Nanobody replacements against a Cyanophyceae plasmid stabilization system protein

The starting design was a 112-residue nanobody (VHH) that sat mainly against a helical stretch of its target, a plasmid stabilization system protein from Cyanophyceae. All structures and binding effects described here were computed, and none was measured.

Target sequence, possibly one domain of the protein: MAKLIWSFPAKADLDRHYYYLAAHEPSAARKAIKAISKAAKRLASMPYLGAVLEEKSSLRKWPVSFGKYGYVIHYTVTNNAVVIDAVYHGREERSY

Starting nanobody: EVQLVESGGGLVQAGGSLRLSCVASGIISLSKDMAWYRQPPGNERDWVATIQNRLTFYADSVKGRFTVSRDNAKNTLYLQMNSLEPEDTATYYCWDSKKRIWGQGTLVTVSS

Predicted structure:
């Protein structure tokens, strides 16, 4: 099982998503964070599950089902660690 | 290229007030989604407040005492800090969520 590391930008992403949802429905905010955390732990167990996003940087992505659009975890596998680099809402990534 | 610059920190007695400012260097505008974080001496960086477009959110420890706001004409993010307590002593950072950058921070020291 690889070590799971949350980068500061990824932690800030979690704060942003939490408080956006909590403004309307605190229980949805808690469920969203739980779903993202569970997915990240799965990636620590199976680091190569996510699709390669950029080969040179070892950057990968993994979708998280939640609500209509879900979220996408961006992560890197290095030195027996999974580093969570970002968490985007599905509408954010689909725009680009 | 683009840097955020925090200012307005300093030494203040408990019960006092400070207003922090955050601007982007160059011609780039601050994103609509901005936040303030703080790092107390010897501790990790903690979330303080967020402004998302027109919505504002606060950590429980600062709610009612701190106000985050933004002046689009001046391209400046503010944190008004009232009723300061010694526990508010920290280096304060602004965070631009879209650009994924922060600045050097500004030190706030609250003495009893």
């Amino acid at each position: 099982m690889a070590k799971l590391i949350w980068s500061f930008p990824a932690k800030a992403d979690l704060d942003r998503h939490y408080y956006y949802l909590a403004a309307h429905e605190p229980s949805a905010a808690r469920k969203a964070i739980k779903a993202i955390s569970k997915a990240a732990k799965r990636l620590a167990s199976m680091p190569y599950l996510g699709a390669v996003l950029e080969e040179k940087s070892s950057l990968r992505k993994w979708p998280v089902s939640f609500g209509k659009y879900g979220y996408v975890i961006h992560y890197t596998v290095t030195n027996n660690a999974v580093v969570i680099d970002a968490v985007y809402h599905g509408r954010e990534e689909r725009s680009y | 290229e683009v840097q955020l610059v925090e200012s307005g920190g300093g030494l203040v007695q408990a019960g006092g007030s400070l207003r922090l400012s955050c601007v982007a260097s160059g011609i780039i505008s601050l994103s609509k989604d901005m936040a303030w974080y703080r790092q107390p001496p010897g501790n990790e960086r903690d979330w303080v407040a967020t402004i998302q477009n027109r919505l504002t959110f606060y950590a429980d420890s600062v709610k009612g005492r701190f106000t985050v706001s933004r002046d689009n004409a001046k391209n400046t993010l503010y944190l008004q800090m009232n009723s300061l307590e010694p526990e508010d002593t920290a280096t304060y950072y602004c965070w631009d969520s879209k650009k994924r950058i922060w600045g050097q921070g500004t030190l706030v020291t609250v003495s009893s």

Residues are numbered sequentially along each chain, without an antibody numbering scheme. The nanobody's framework supplied much of the contact: Y37, R45 and W102 gathered around target F8, Y37 also met target A12 and hydrogen-bonded to D15, and W47 lay against target D15 and Y19. In CDR2, Q52 hydrogen-bonded to the backbone of target R16 and touched Y20, while F57 rested on target Y19 and A23. In CDR3, W95 covered target F8, P9 and A12. Nearby, R100 formed a salt bridge with target D13, hydrogen-bonded to the backbones of target P9 and D85, and lay close to the like charge of target R16.

Each mutant was built on the best design so far, called the template, and compared with it. Replacements always refer to the nanobody.

Mutant 1. The predicted affinity conferred by K98I trailed far behind that of the template. K98, in CDR3, had only grazed target Y96, and the isoleucine version could not be placed reliably on the target. The replacement traded a flexible, charged side chain for a branched, nonpolar one, but so faint a contact does not explain so large a loss.

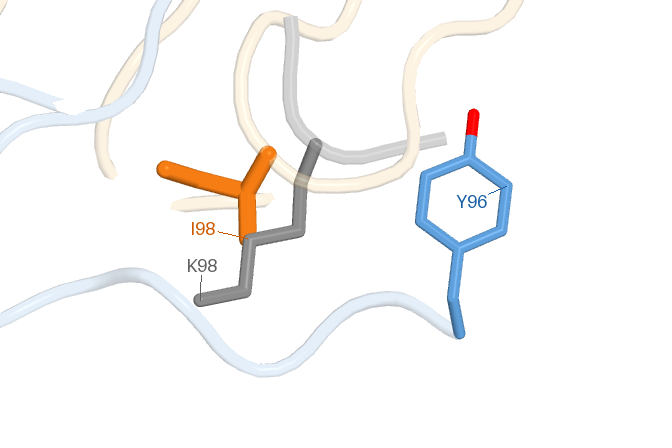
K98I near target Y96, with the old side chain in gray, the new one in orange and the target's residues in blue. Dashes in these pictures mark polar contacts in a single prediction; the text follows the consensus of the predictions, so the two can differ.

Mutant 2. With D33A, S97T and R100K, predicted binding deteriorated sharply, and no dependable pose emerged. D33 in CDR1 and S97 in CDR3 had merely brushed target R16, whereas R100 had linked target D13, P9 and D85. Lysine keeps the charge but lacks arginine's flat guanidinium group, which can serve several hydrogen-bond partners at once. That may have mattered, although the three replacements could not be separated.

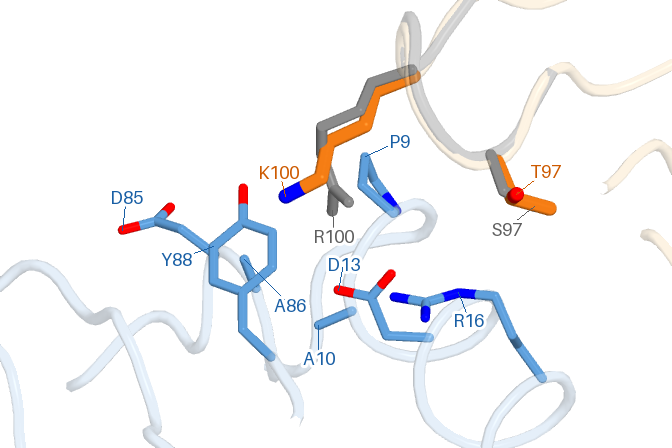
R100K and S97T overlaid on the template's pose, near target P9, D13, R16 and D85.

Mutant 3. The nanobody with Q52R was expected to bind much less avidly than the template. Q52 had hydrogen-bonded to the backbone of target R16 and leaned on Y20; with arginine, the binding geometry became uncertain. A longer, positively charged side chain beside the target's own arginine was plausibly both crowded and repelled.

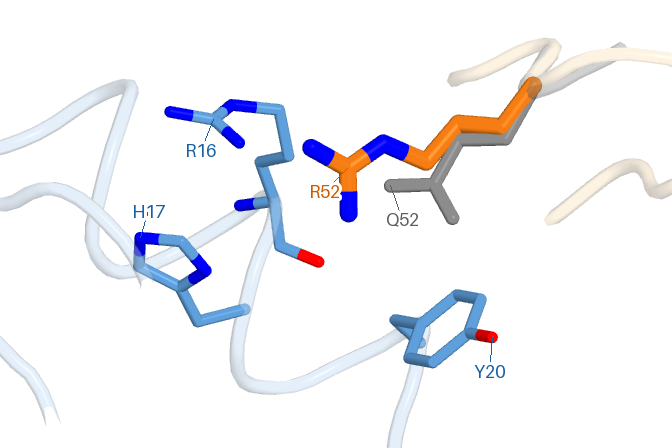
Q52R overlaid on the template's pose, beside target R16, H17 and Y20.

Mutant 4. Combining Q52R, K98A and R100H left modelled binding far below the template's, without a trustworthy pose. Alanine could hardly reach target Y96 as K98 had, and histidine, shorter than arginine and mostly neutral, is an unlikely salt-bridge partner for target D13. Since Q52R had been damaging alone, little could be concluded about the other two.

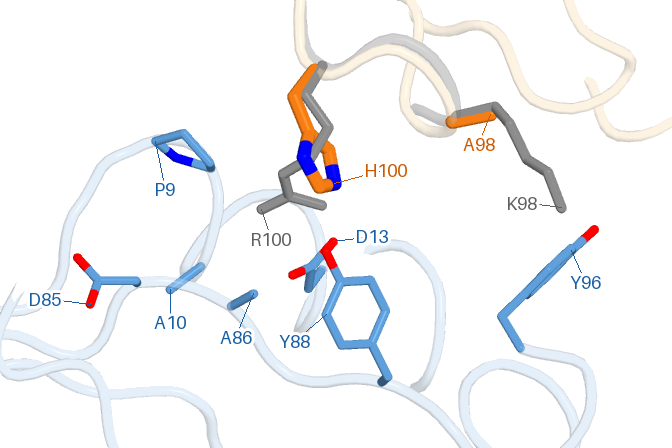
R100H and K98A overlaid on the template's pose, near target D13, D85 and Y96.

Mutant 5. The computed affinity conferred by K99H exceeded that of the template, and this mutant became the new template. Neither lysine nor histidine at this CDR3 position made lasting contact with the target, so direct contacts do not account for the gain. A change in loop shape or charge was possible. In the new template, D33 and S97 both rested against target R16.

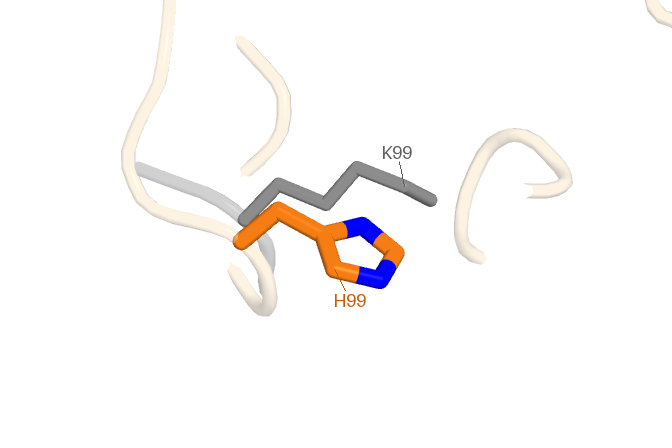
K99H, with no target residue close enough to be drawn.

Mutant 6. For F57I, S97N and R100G, predicted binding fell steeply, and the complex had no well-defined arrangement. F57 had laid its ring against target Y19 and A23, S97 had touched target R16, and R100 had held target D13 and the D85 backbone. Isoleucine offers no flat aromatic face and glycine no side chain, so losses at either end of the interface could have contributed.

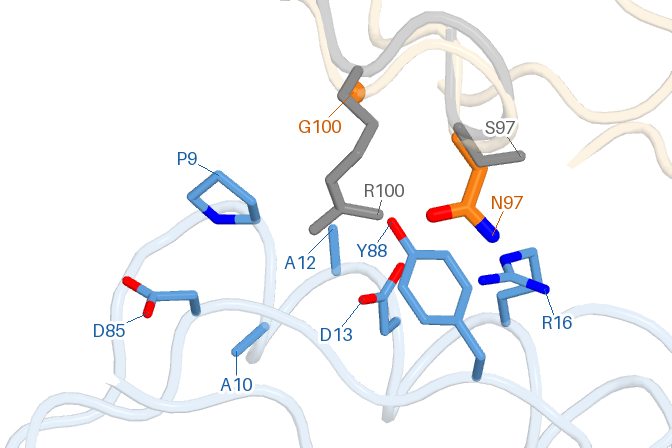
R100G and S97N overlaid on the template's pose, near target D13, R16 and D85.

Mutant 7. The nanobody carrying D33N, S97G and R100K was predicted to bind far less avidly than the template, and it could not be positioned with confidence. D33N removed a negative charge next to target R16, and S97G removed another side chain touching that arginine. R100K again altered the partner of target D13, so the loss could not be assigned to one replacement.

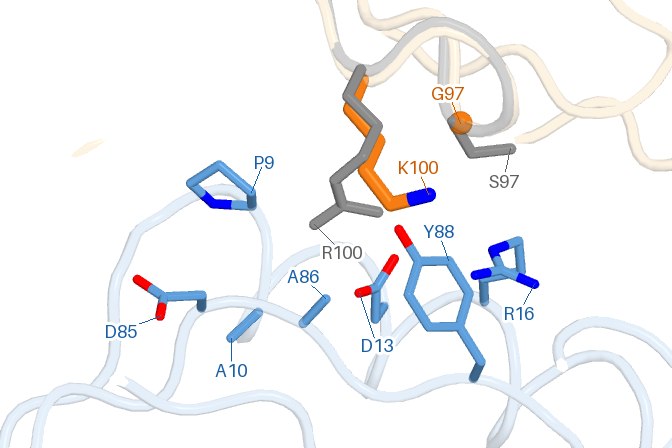
R100K and S97G overlaid on the template's pose, near target D13, R16, D85 and Y88.

Mutant 8. Together, L30I, Q52L and L55A improved modelled binding over the template, and all three were carried forward. Position 52 gave up its hydrogen bond to the backbone of target R16, and the leucine instead nestled against target R16, Y19 and Y20. Tyrosine rings and the hydrocarbon stem of arginine offer a good surface for a nonpolar side chain. Position 30 in CDR1 stayed clear of the target, and L55A in CDR2 removed a marginal contact with target A23. Q52L was thus the likeliest contributor, although it was not tested alone.

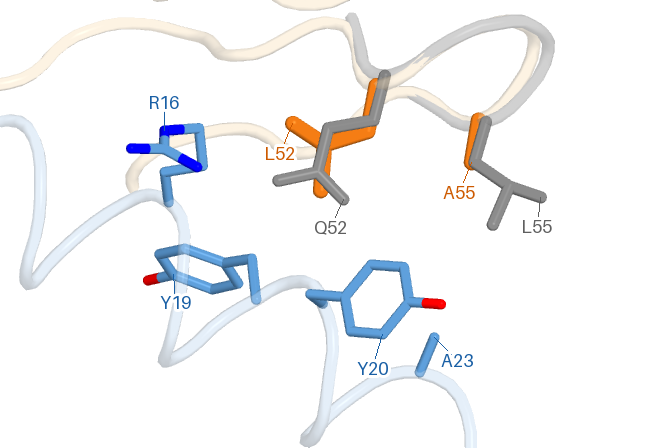
Q52L and L55A beside target R16, Y19, Y20 and A23.

Mutant 9. The predicted affinity conferred by L52S, F57Y and R100K fell well short of the template's, and the pose was unresolved. Serine is small and polar where L52 had covered target R16, Y19 and Y20, and tyrosine added a hydroxyl to the ring lying on target Y19 and A23. R100, which now also touched target Y88, was changed at the same time. Any of these could have weakened the fit.

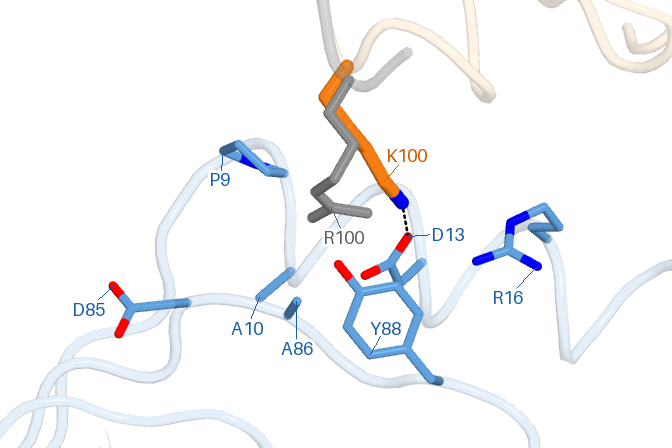
R100K among target P9, D13, R16, D85 and Y88.

Mutant 10. With F57E, S97Y and R100D, computed binding worsened greatly, and no reliable complex was obtained. Glutamate put a charge where a ring had met target Y19 and A23, and tyrosine added bulk beside target R16. Aspartate reversed the charge facing target D13, which would be expected to turn a salt bridge into a repulsion. The individual costs remained unknown.

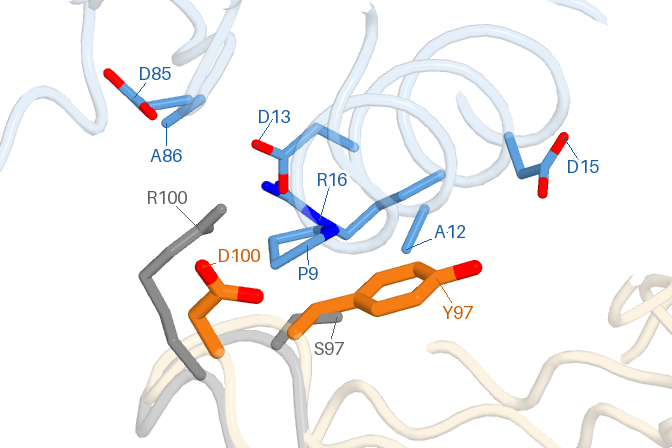
R100D and S97Y overlaid on the template's pose, near target A12, D13, R16 and D85.

Mutant 11. The nanobody with D33W, L52W and W95L was expected to bind much more weakly than the template, and its placement was uncertain. D33 and L52 had both touched target R16, so two tryptophans there may have overfilled the space. Leucine also offered less surface than W95 had presented to target P9 and A12, but its effect was not isolated.

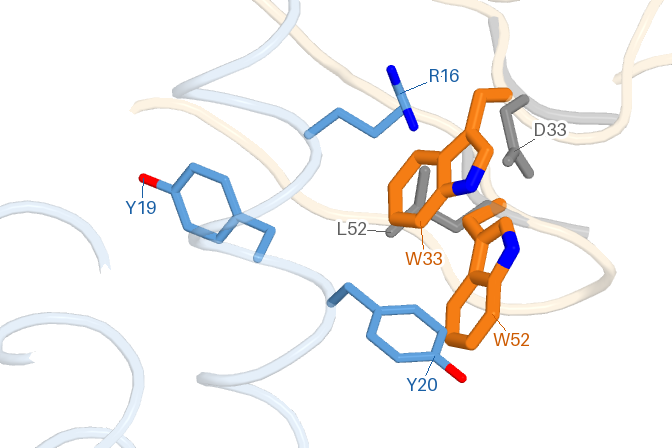
D33W and L52W overlaid on the template's pose, around target R16, Y19 and Y20.

Mutant 12. I28T, L52N and A55E lowered predicted binding relative to the template. Whereas L52 had lain against target R16, Y19 and Y20, asparagine only skimmed Y20, and S97 lost its contact with target R16. E55 just reached target A23 and H24, while position 28 in CDR1 made no lasting contact in either form. Asparagine is close to leucine in size, which suggested that nonpolar character mattered at position 52.

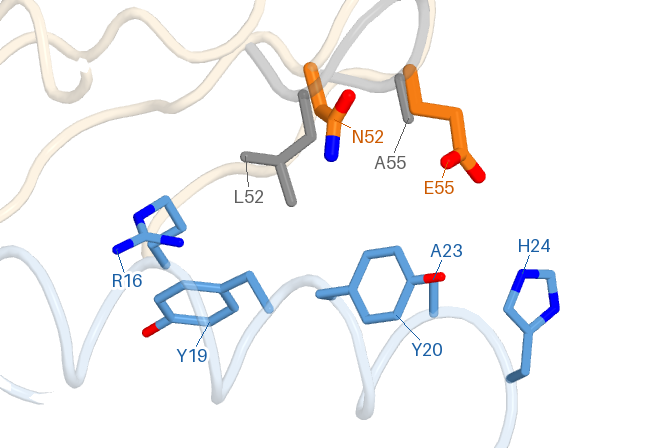
L52N and A55E beside target R16, Y19, Y20, A23 and H24.

Mutant 13. The modelled affinity conferred by L52G, T56L and H99R was far lower than the template's. Glycine retained none of leucine's contacts with target R16, Y19 and Y20, and both D33 and S97 came away from target R16. Positions 56 and 99 had no stable target contact before or after. The loss of packing around that arginine was the most visible explanation, although indirect effects of T56L and H99R remained possible.

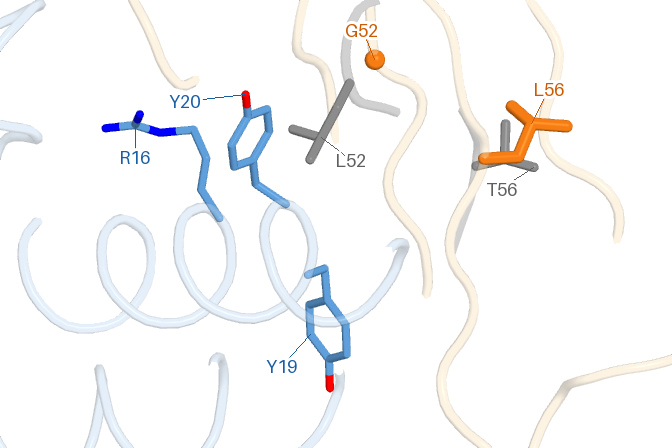
L52G and T56L near target R16, Y19 and Y20.

Mutant 14. For L52F, F57M and W95I, predicted binding dropped heavily, leaving no convincing pose. All three replacements were hydrophobic, but each changed a contact's shape: a rigid ring facing target R16 and Y20, a flexible chain facing target Y19 and A23, and a smaller, branched group facing target P9 and A12. Hydrophobicity alone was apparently not enough.

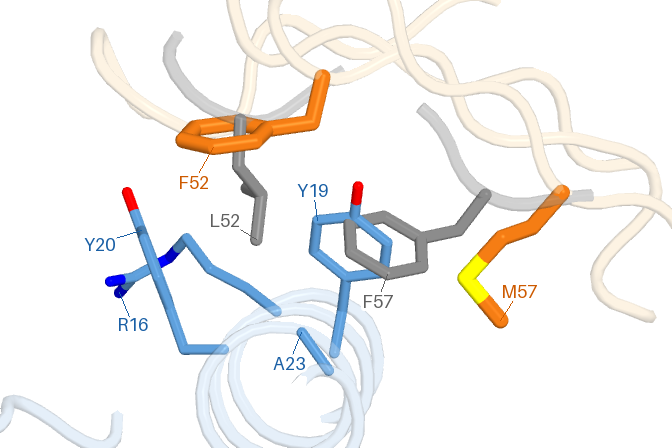
L52F and F57M overlaid on the template's pose, near target R16, Y19, Y20 and A23.

Mutant 15. The nanobody with A55L, W95L and S97F was predicted to bind more avidly than the template, and it took over that role. L95 kept tryptophan's contact with target P9 but gave up A12, while F97 covered both target A12 and R16. The smaller residue at 95 may have made room for the ring at 97. The restored L55 settled on target Y20, and F57 exchanged target A23 for Y20. R100 gained contact with target A86, and D33 left target R16. The gain belonged to the combination, which also showed that W95L, present in mutant 11, could be accommodated.

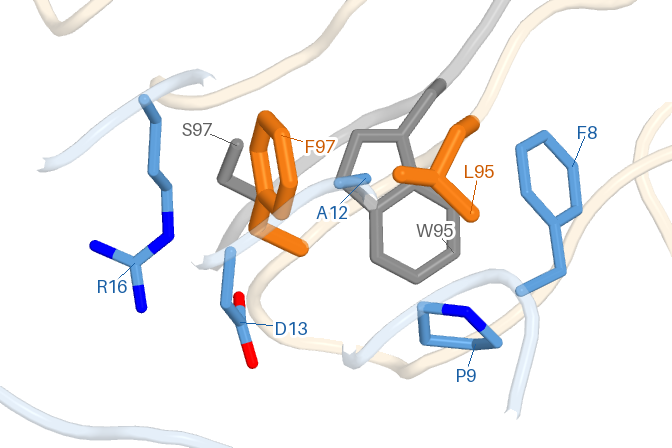
S97F and W95L against target F8, P9, A12, D13 and R16.

Mutant 16. F57R reduced computed binding to far below the template's. F57 had rested on target Y19 and Y20, and with arginine there was no dependable pose. Arginine can stack on aromatic rings, but here a flexible, charged group evidently did not substitute for phenylalanine. This single replacement supported a need for a nonpolar ring at 57, consistent with the earlier combinations that changed it.

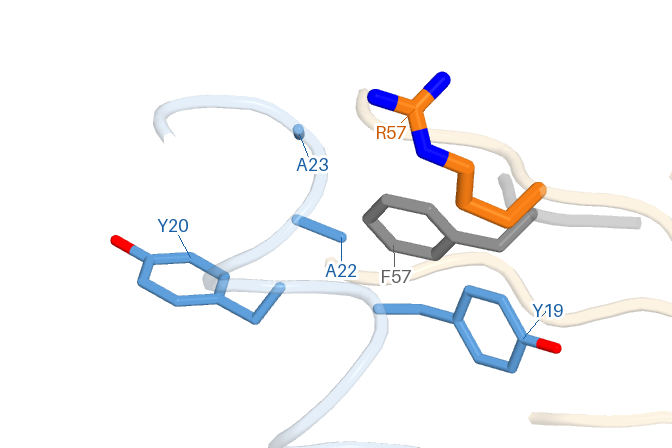
F57R near target Y19, Y20, A22 and A23.

Mutant 17. The predicted affinity conferred by T50Q, L55I and R100Y lagged far behind the template's, and the mutant could not be placed reliably. T50, in CDR2, had made only glancing contact with target R16, and L55 had rested on target Y20. Glutamine added length, and isoleucine moved the branch point. Tyrosine could not reproduce R100's salt bridge with target D13, a plausible but unisolated cause.

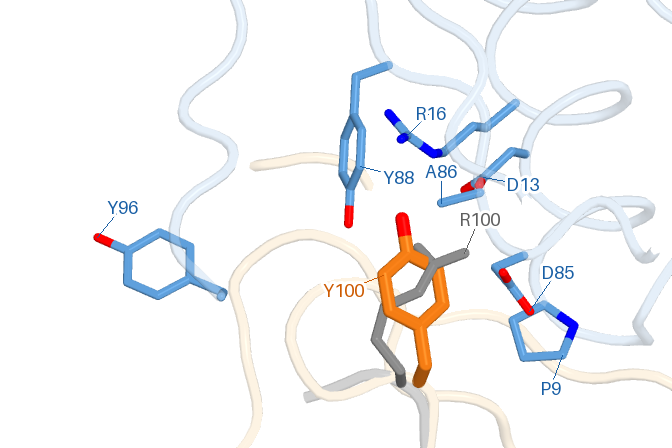
R100Y overlaid on the template's pose, near target D13, R16, D85, A86 and Y88.

Mutant 15 was the best design overall, with a confidently modelled interface and far better predicted binding than the start. It carried L30I, Q52L, W95L, S97F and K99H, with position 55 back to its original leucine.

Final nanobody: EVQLVESGGGLVQAGGSLRLSCVASGIISISKDMAWYRQPPGNERDWVATILNRLTFYADSVKGRFTVSRDNAKNTLYLQMNSLEPEDTATYYCLDFKHRIWGQGTLVTVSS

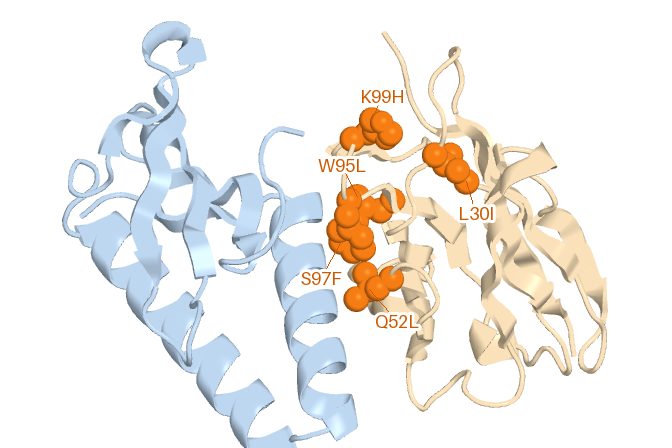
The final complex, with the target in pale blue, the nanobody in pale orange and the side chains that differ from the start as orange spheres.

The predictions favored broad nonpolar coverage of the target's helical face. Target R16, Y19 and Y20 were best served by leucines at nanobody positions 52 and 55 and phenylalanine at 57. Target P9, A12 and R16 suited the pairing of L95 with F97. Framework residues Y37, R45, W47 and W102 held target F8, D15 and their neighbors throughout the retained designs, but were never varied.

The predictions also favored keeping R100 for its salt bridge to target D13 and its hydrogen bond to the D85 backbone. Every mutant that replaced it fared much worse, though always with other replacements present. K98, beside target Y96, and H99 were worth keeping for reasons the contacts left unclear. The clearest things to avoid were arginine at 52 or 57 and isoleucine at 98, each damaging alone. Combinations that replaced L52 with a tiny, polar or aromatic side chain were also disfavored.